# Mutating a minibinder against a Bacillaceae CBS domain protein

The target was a CBS domain-containing protein from Bacillaceae, possibly just one domain of the full protein.

Target sequence: MQTIQKHMTTFAECCSPSDDLYTLAKKMKENEIGFLPIVKDDHLVGCVTDRDVVIDGLAKEVQPNEVTAENIMQEKVITGYPDMSVDEASRLMQDHQIQRLVVTEDQKVKGVVSIGDLAVSKNADQAAGNTLSEISKPHPS

The binder was a helical minibinder of 81 residues.

Starting sequence: SRAEALLERIRSDLENHVEGALEAGLSPNDAFRLAKRKVGEWRPNIRRQVRKMRPRSPAEEERIVDRIQAEAREFLERRSR

Backbone model:
Amino acid sequence: MQTIQKHMTTFAECCSPSDDLYTLAKKMKENEIGFLPIVKDDHLVGCVTDRDVVIDGLAKEVQPNEVTAENIMQEKVITGYPDMSVDEASRLMQDHQIQRLVVTEDQKVKGVVSIGDLAVSKNADQAAGNTLSEISKPHPS
Amino acid sequence: SRAEALLERIRSDLENHVEGALEAGLSPNDAFRLAKRKVGEWRPNIRRQVRKMRPRSPAEEERIVDRIQAEAREFLERRSR
């Protein structure tokens, strides 16, 4: 059984609840991603997407440096755990239409996996009869 | 150093990625090829970690990033032999 801990990136960028909209947008641009986990004292406390920044951040009619991740973050985060199977993780991500899954243990962030990371595993399952194909969605969050 | 700590984390992640691909049935050649792609894909992440080390200039930042990527690729090369 393939588990997601063998496919995660353990040095992924995270943000604090106090990061403002400018900081969030800059990190999304620099990471080329639309998704940032929000971490306080090594514990996952939420997540913010580029949609959250636009919809809930900029629409608040206040200065972007006065809105923080804590103000706009989604506190219920879809997560995986290190021993979660690749198949379960792939299904979970498909069901929730997410491109990245935060991996936690005891609410601490252990890493992040992407759809592309898991596609490598599934390509091996298909190797007996199929050519490699791209099954991931575009990189939104 | 902080650069050495980052490199060790990268090497650990690369080792896991290679092992995962091998366990999934990919050939050694394909497993190492995919791991090398991850090093390239990680460049923005590596740069941000290096930036937290407060390099003295953008040029120094790039030199450290280049060195870390080169050492990560060298690590994979040694493992593939």

The site ran from target Q2 through helical K6 and H7 into the loop spanning M8 to E13, which includes the aromatic F11. It also took in target E30 to I33 and a patch from D117 to A127. The binder met this surface with its first two helices.

All structures and all gains or losses in binding were computational predictions, unconfirmed by measurement. Each round mutated the best design so far, called the template, and was compared with it.

## Round 1: H17->R

Binder H17, in helix 1, lay against target H7 and hydrogen-bonded to the backbone of M8. With H17->R, predicted binding was greatly improved, and this design became the template.

The arginine stayed against target H7, hydrogen-bonded to T9 and the backbones of K6 and H7, and formed a salt bridge with D117. Binder E23 lost its backbone hydrogen bond to target Q2. Arginine's reach and charge probably let it link the target's N-terminal segment to the acidic D117.

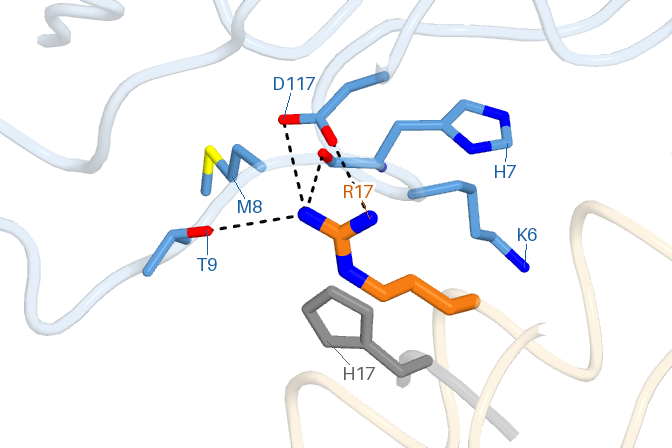
H17->R beside target K6, H7, M8, T9 and D117, with the old side chain gray, the new one orange and target residues blue. Only one of the repeated predictions is pictured each time, with dashes for its possible hydrogen bonds; the text goes by what most predictions agree on, which may be fewer bonds.

## Round 2: L6->F + D13->E + P44->V + I46->L

In binder helix 1, L6 rested on target F11, while D13 touched F11 and hydrogen-bonded to T10 and its backbone. In helix 2, P44 met target N31 and I46 grazed F11. The predicted effect was strongly negative, so the template stayed.

The binder could not be placed reliably on the target. Reshaping several neighbors of target F11 may have spoiled the fit, but no single mutation could be blamed.

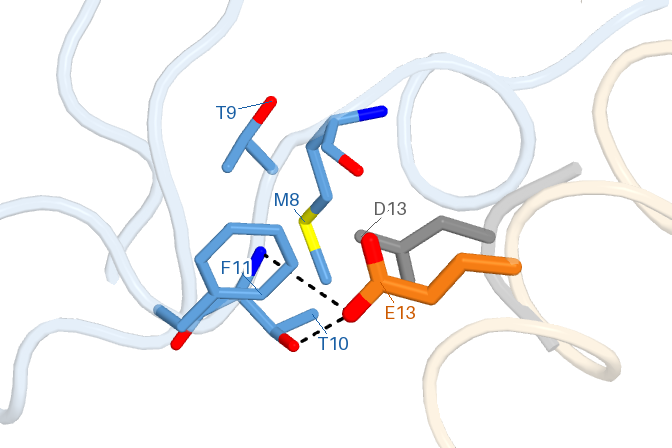
D13->E with target M8, T9, T10 and F11.

## Round 3: G20->A

Binder G20, in helix 1, hydrogen-bonded through its backbone to target Q2. The alanine variant underperformed in silico and was set aside.

A20 kept that bond and added contact with target K6, so the contacts did not explain the decline.

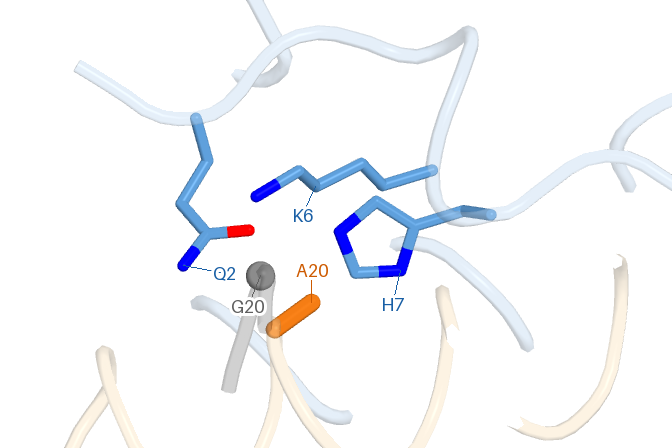
G20->A near target Q2, K6 and H7.

## Round 4: W42->F

Binder W42, in helix 2, lay against target T9 and F11 and hydrogen-bonded to T9. The mutant was predicted to bind more weakly and was dropped.

Phenylalanine still touched both residues but lacked tryptophan's ring NH. The missing hydrogen bond was the likely cost.

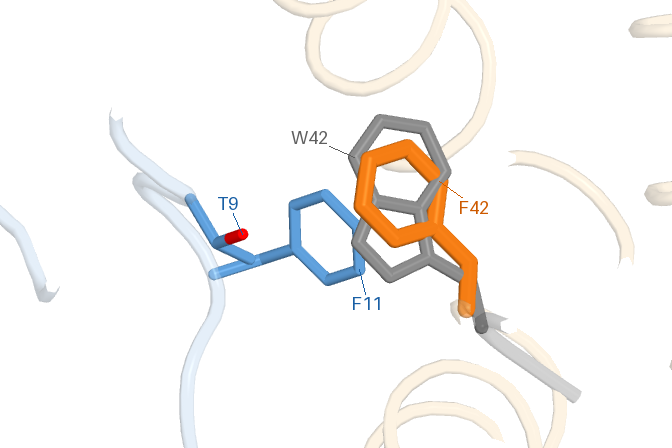
W42->F beside target T9 and F11.

## Round 5: R17->H + G20->A + Q69->E

Binder R17 bonded to target K6, H7, T9 and D117, and G20 to Q2. Binder Q69, in helix 3, had no lasting contact. Predicted binding was sharply reduced, and the template was retained.

H17 touched target H7 and D117 without arginine's bonds. A20 kept its bond and met target H7, binder N45 gained a hydrogen bond to the target F11 backbone, and position 69 stayed uninvolved. The result fitted round 1 in reverse, although G20->A had also been unfavorable alone.

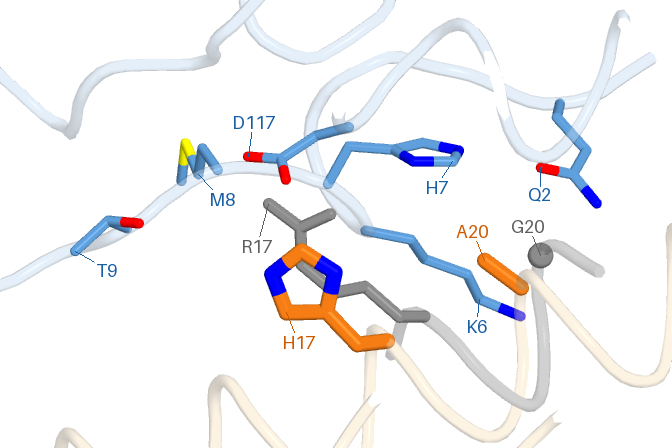
R17->H + G20->A with target Q2, K6, H7, T9 and D117.

## Round 6: A24->V

Binder A24, in helix 1, brushed target Q2 and V120. Valine had a negative predicted effect and was not kept.

V24 rested against target Q2 and A124, so added contact was not enough. Its branched side chain may have suited the helix less well than alanine.

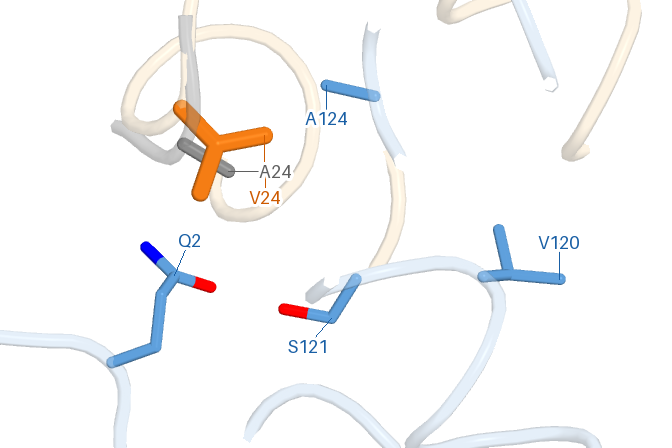
A24->V among target Q2, V120, S121 and A124.

## Round 7: I10->D + D13->N + D30->E + Q49->L

Binder I10 and D13 touched target F11, with D13 also bonded to T10. In helix 2, Q49 hydrogen-bonded to the target F11 backbone, while D30 had no regular partner. This combination underperformed badly in silico and was discarded.

No dependable complex emerged. A charge beside target F11 and a leucine unable to make glutamine's hydrogen bond were both plausible, untested causes.

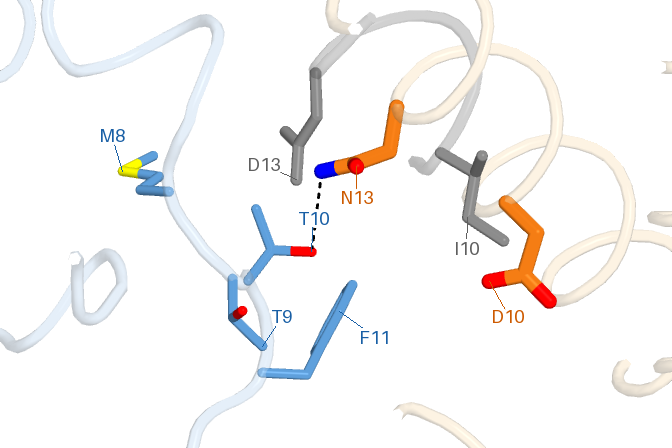
I10->D + D13->N with target M8, T9, T10 and F11.

## Round 8: D30->S + L34->I + N45->K

Of these binder helix 2 residues, only N45 consistently touched the target, at F11. Predicted binding was essentially unchanged, and the template stood.

K45 still met target F11, I34 reached N123, and S30 remained out of contact. These positions seemed tolerant, unless opposing effects had canceled.

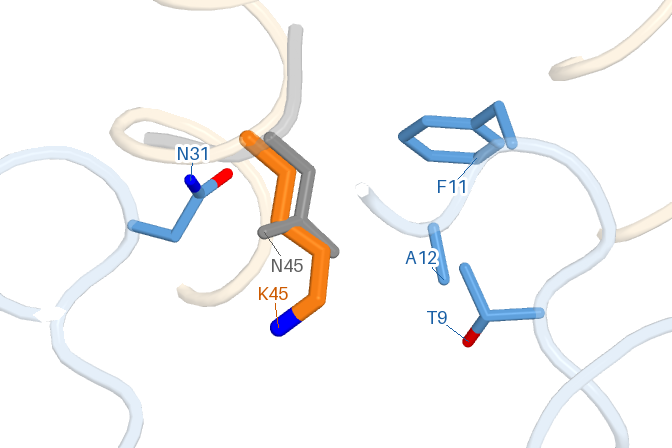
N45->K near target T9, F11, A12 and N31.

## Round 9: G20->A + R48->S + Q69->S

Binder R48, in helix 2, formed salt bridges with target E13 and E30 and touched N31, but also pressed against the positively charged K27. Binder G20 bonded to target Q2, and Q69 had no partner. The variant outperformed the template in silico, and all three mutations were carried forward.

S48 hydrogen-bonded to target E13 and N31, A20 added contact with K6, and S69 stayed uninvolved. Binder R17 lost its backbone bond to target K6. Relief of repulsion from target K27 was a plausible explanation, especially as G20->A alone had been unfavorable, but R48->S was never isolated.

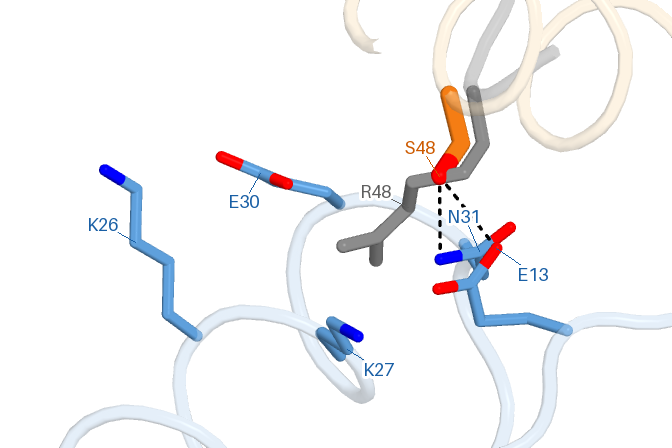
R48->S with target E13, K27, E30 and N31.

## Round 10: E19->K + A24->R + S48->P

Binder E19, in helix 1, formed a salt bridge with target K6, A24 now touched S121, and S48 bonded to E13 and N31. The mutant was predicted to bind much more weakly and was dropped.

K19 lost contact, and P48 touched serine's partners without hydrogen bonds, though R24 met target Q2 and formed a salt bridge with D125. Charge reversal opposite target K6 and a proline within a helix could each have contributed.

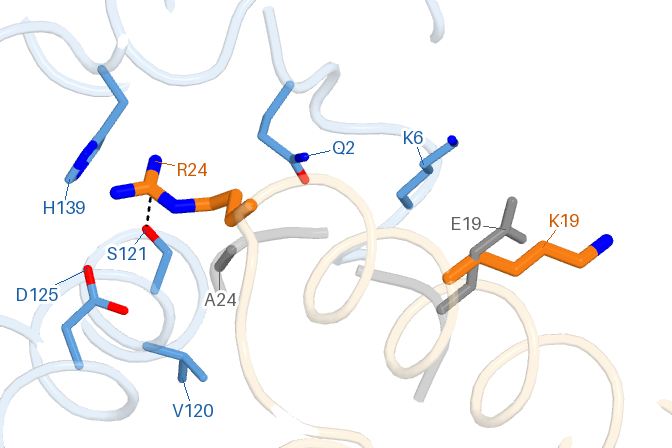
E19->K + A24->R with target Q2, K6, S121 and D125.

## Round 11: W42->M

Binder W42 still hydrogen-bonded to target T9 and lay against T9 and F11. Methionine greatly reduced predicted binding, so tryptophan stayed.

M42 touched only target F11. Together with round 4, this suggested that both the broad ring and its hydrogen bond mattered.

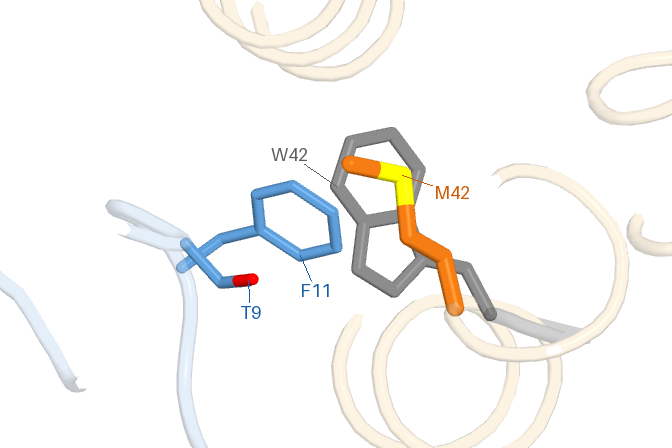
W42->M beside target T9 and F11.

## Round 12: D13->E + D30->R + K38->R

Binder D13 hydrogen-bonded to target T10, K38 in helix 2 formed a salt bridge with D117, and D30 had no partner. The predicted effect was strongly negative, leaving the template in place.

The binder's new E13 kept the bonds and also touched target T9 and F11, R38 preserved the salt bridge, and R30 stayed out of contact. Nothing in these contacts accounted for the drop.

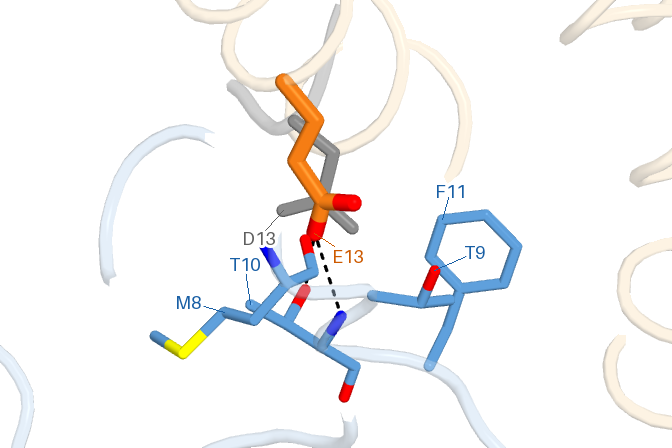
D13->E alongside target M8, T9, T10 and F11.

## Round 13: D13->V + D30->G + S48->Y

Binder D13 bonded to target T10, and S48 to target E13 and N31, while D30 lacked lasting contact. The design underperformed by a wide margin in silico and was set aside.

Its position on the target was uncertain. Valine could not supply aspartate's hydrogen bonds, glycine may have loosened helix 2, and tyrosine may have been too bulky, but these effects could not be separated.

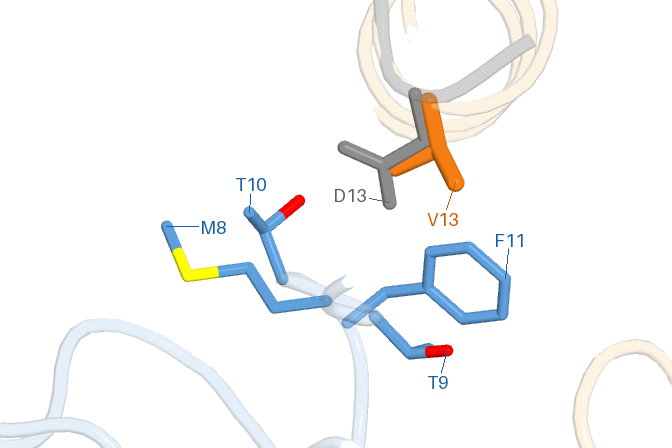
D13->V with target M8, T9, T10 and F11.

## Round 14: D13->E

Binder D13 lay against target T10, hydrogen-bonding to its side chain and backbone. With glutamate, predicted binding was reduced, and aspartate was retained.

The glutamate kept those bonds and touched target F11, but binder S48 lost its bond to target N31. The extra length may have shifted the binder, and could have contributed in rounds 2 and 12.

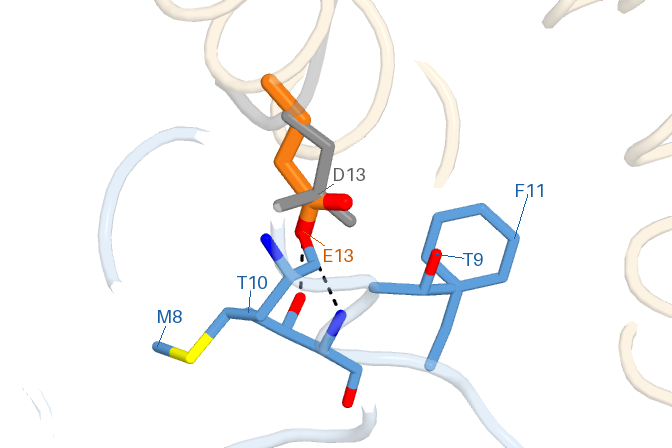
D13->E next to target M8, T9, T10 and F11.

## Round 15: R17->A + Q49->I + K52->N

Binder R17 bonded to target H7, T9 and D117. In helix 2, Q49 hydrogen-bonded to target E13 and the F11 backbone, and K52 formed a salt bridge with that same E13. This variant was predicted to bind far more weakly and was discarded.

A17 only grazed target K6, I49 rested on F11, and N52 brushed E13 and K27. Binder R9 and D13 gained contact with target F11, which apparently could not offset the collective loss of polar bonds.

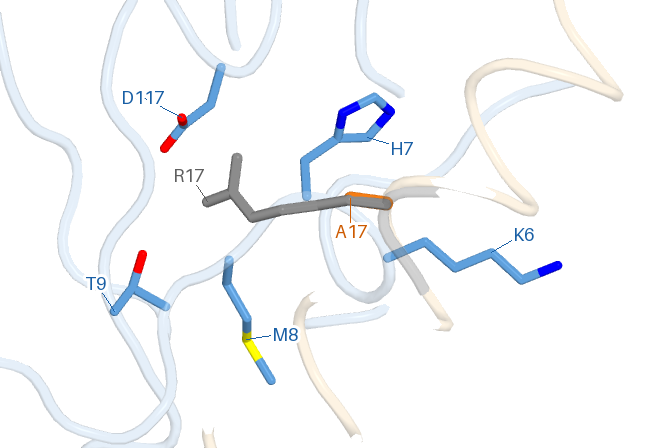
R17->A with target K6, H7, T9 and D117.

## Round 16: L6->F + L34->F + R51->N

Binder L6 touched target F11, L34 grazed V120, and R51 in helix 2 formed a salt bridge with E30. The predicted effect was negative, and the template stood.

F6 and binder R9 met target F11, F34 reached N123, and N51 lost contact. The broken salt bridge was one possible cause, and the added aromatic bulk another.

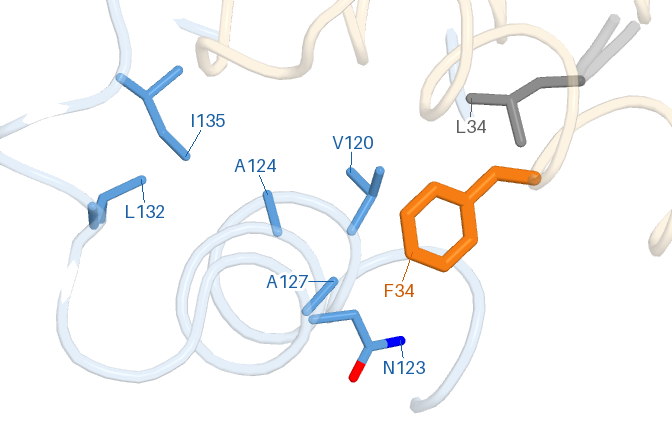
L34->F near target V120, N123, A124 and A127.

## Round 17: R9->H + D13->E + D30->N + S48->N

Binder R9, in helix 1, brushed target T10, to which D13 bonded. Binder S48 bonded to target E13 and N31, and D30 had no partner. Predicted binding fell steeply, so none of these mutations was kept.

H9 and the new glutamate both bonded to target T10 and touched F11, while N48 kept its bond to N31 but merely touched target E13. Binder R17 gained a bond to the target M8 backbone. However, binder L6 and Q49 lost their interactions with target F11, and P44 left E32, suggesting a shifted fit. D13->E, already unfavorable alone, may have contributed.

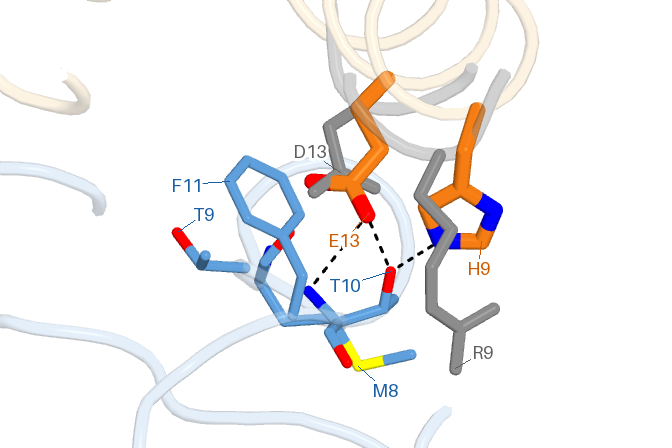
R9->H + D13->E with target M8, T9, T10 and F11.

## Round 18: R9->Q + I10->V + N45->Q + S48->A

Binder R9 brushed target T10, I10 and N45 rested on F11, and S48 hydrogen-bonded to target E13 and N31. The variant was predicted to bind more tightly and became the template.

Q9 bonded to the target T10 backbone and touched F11, V10 stayed on F11, and Q45 moved to N31 and I33. A48 only skimmed its target neighbors, and binder K52 lost its salt bridge with target E13. A better fit along the target loop may have outweighed these losses, though no mutation could be credited individually.

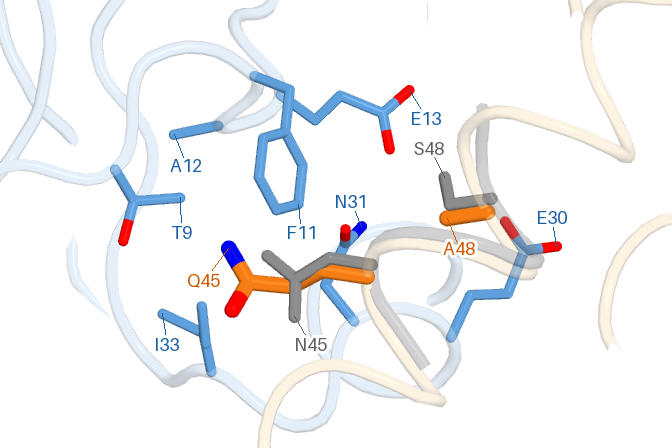
N45->Q + S48->A with target F11, E13, E30, N31 and I33.

## The final design and the target's preferences

The round 18 design was the best overall, with a confidently modelled interface and predicted binding far above that of the start. Its net mutations were R9->Q + I10->V + H17->R + G20->A + N45->Q + R48->A + Q69->S.

Final sequence: SRAEALLEQVRSDLENRVEAALEAGLSPNDAFRLAKRKVGEWRPQIRAQVRKMRPRSPAEEERIVDRISAEAREFLERRSR

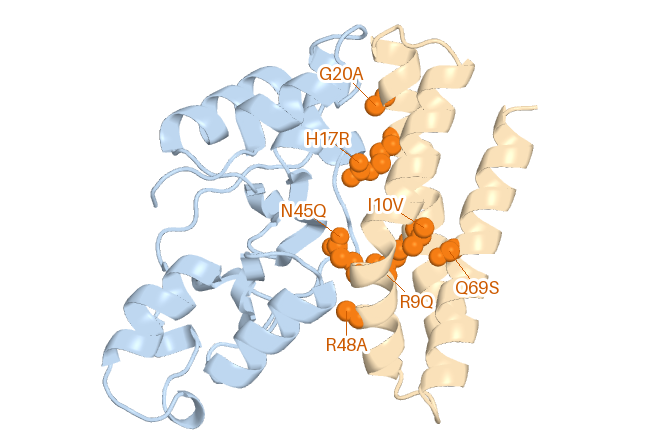
The final complex, with the target pale blue, the binder pale orange and side chains that differ from the start as orange spheres.

The predictions most clearly favored three binder residues, each tested alone. Arginine at 17 linked target H7, T9 and D117. Tryptophan at 42 covered target T9 and F11 while hydrogen-bonding to T9. At 13, aspartate suited target T10 better than the longer glutamate.

With less direct support, they favored aliphatic side chains at binder 6, 10 and 46 around target F11, and glutamines at 9 and 49 bonding to the loop's backbone. The best model also paired binder E19 and E23 with target K6, binder K38 with target D117, and binder R51 with target E30. Small residues appeared to suit binder 24 and 48, the latter near target K27.

The predictions argued against replacing binder R17 or W42, lengthening D13, putting a charge at 10, or trading polar bonds along the target loop for extra nonpolar contact.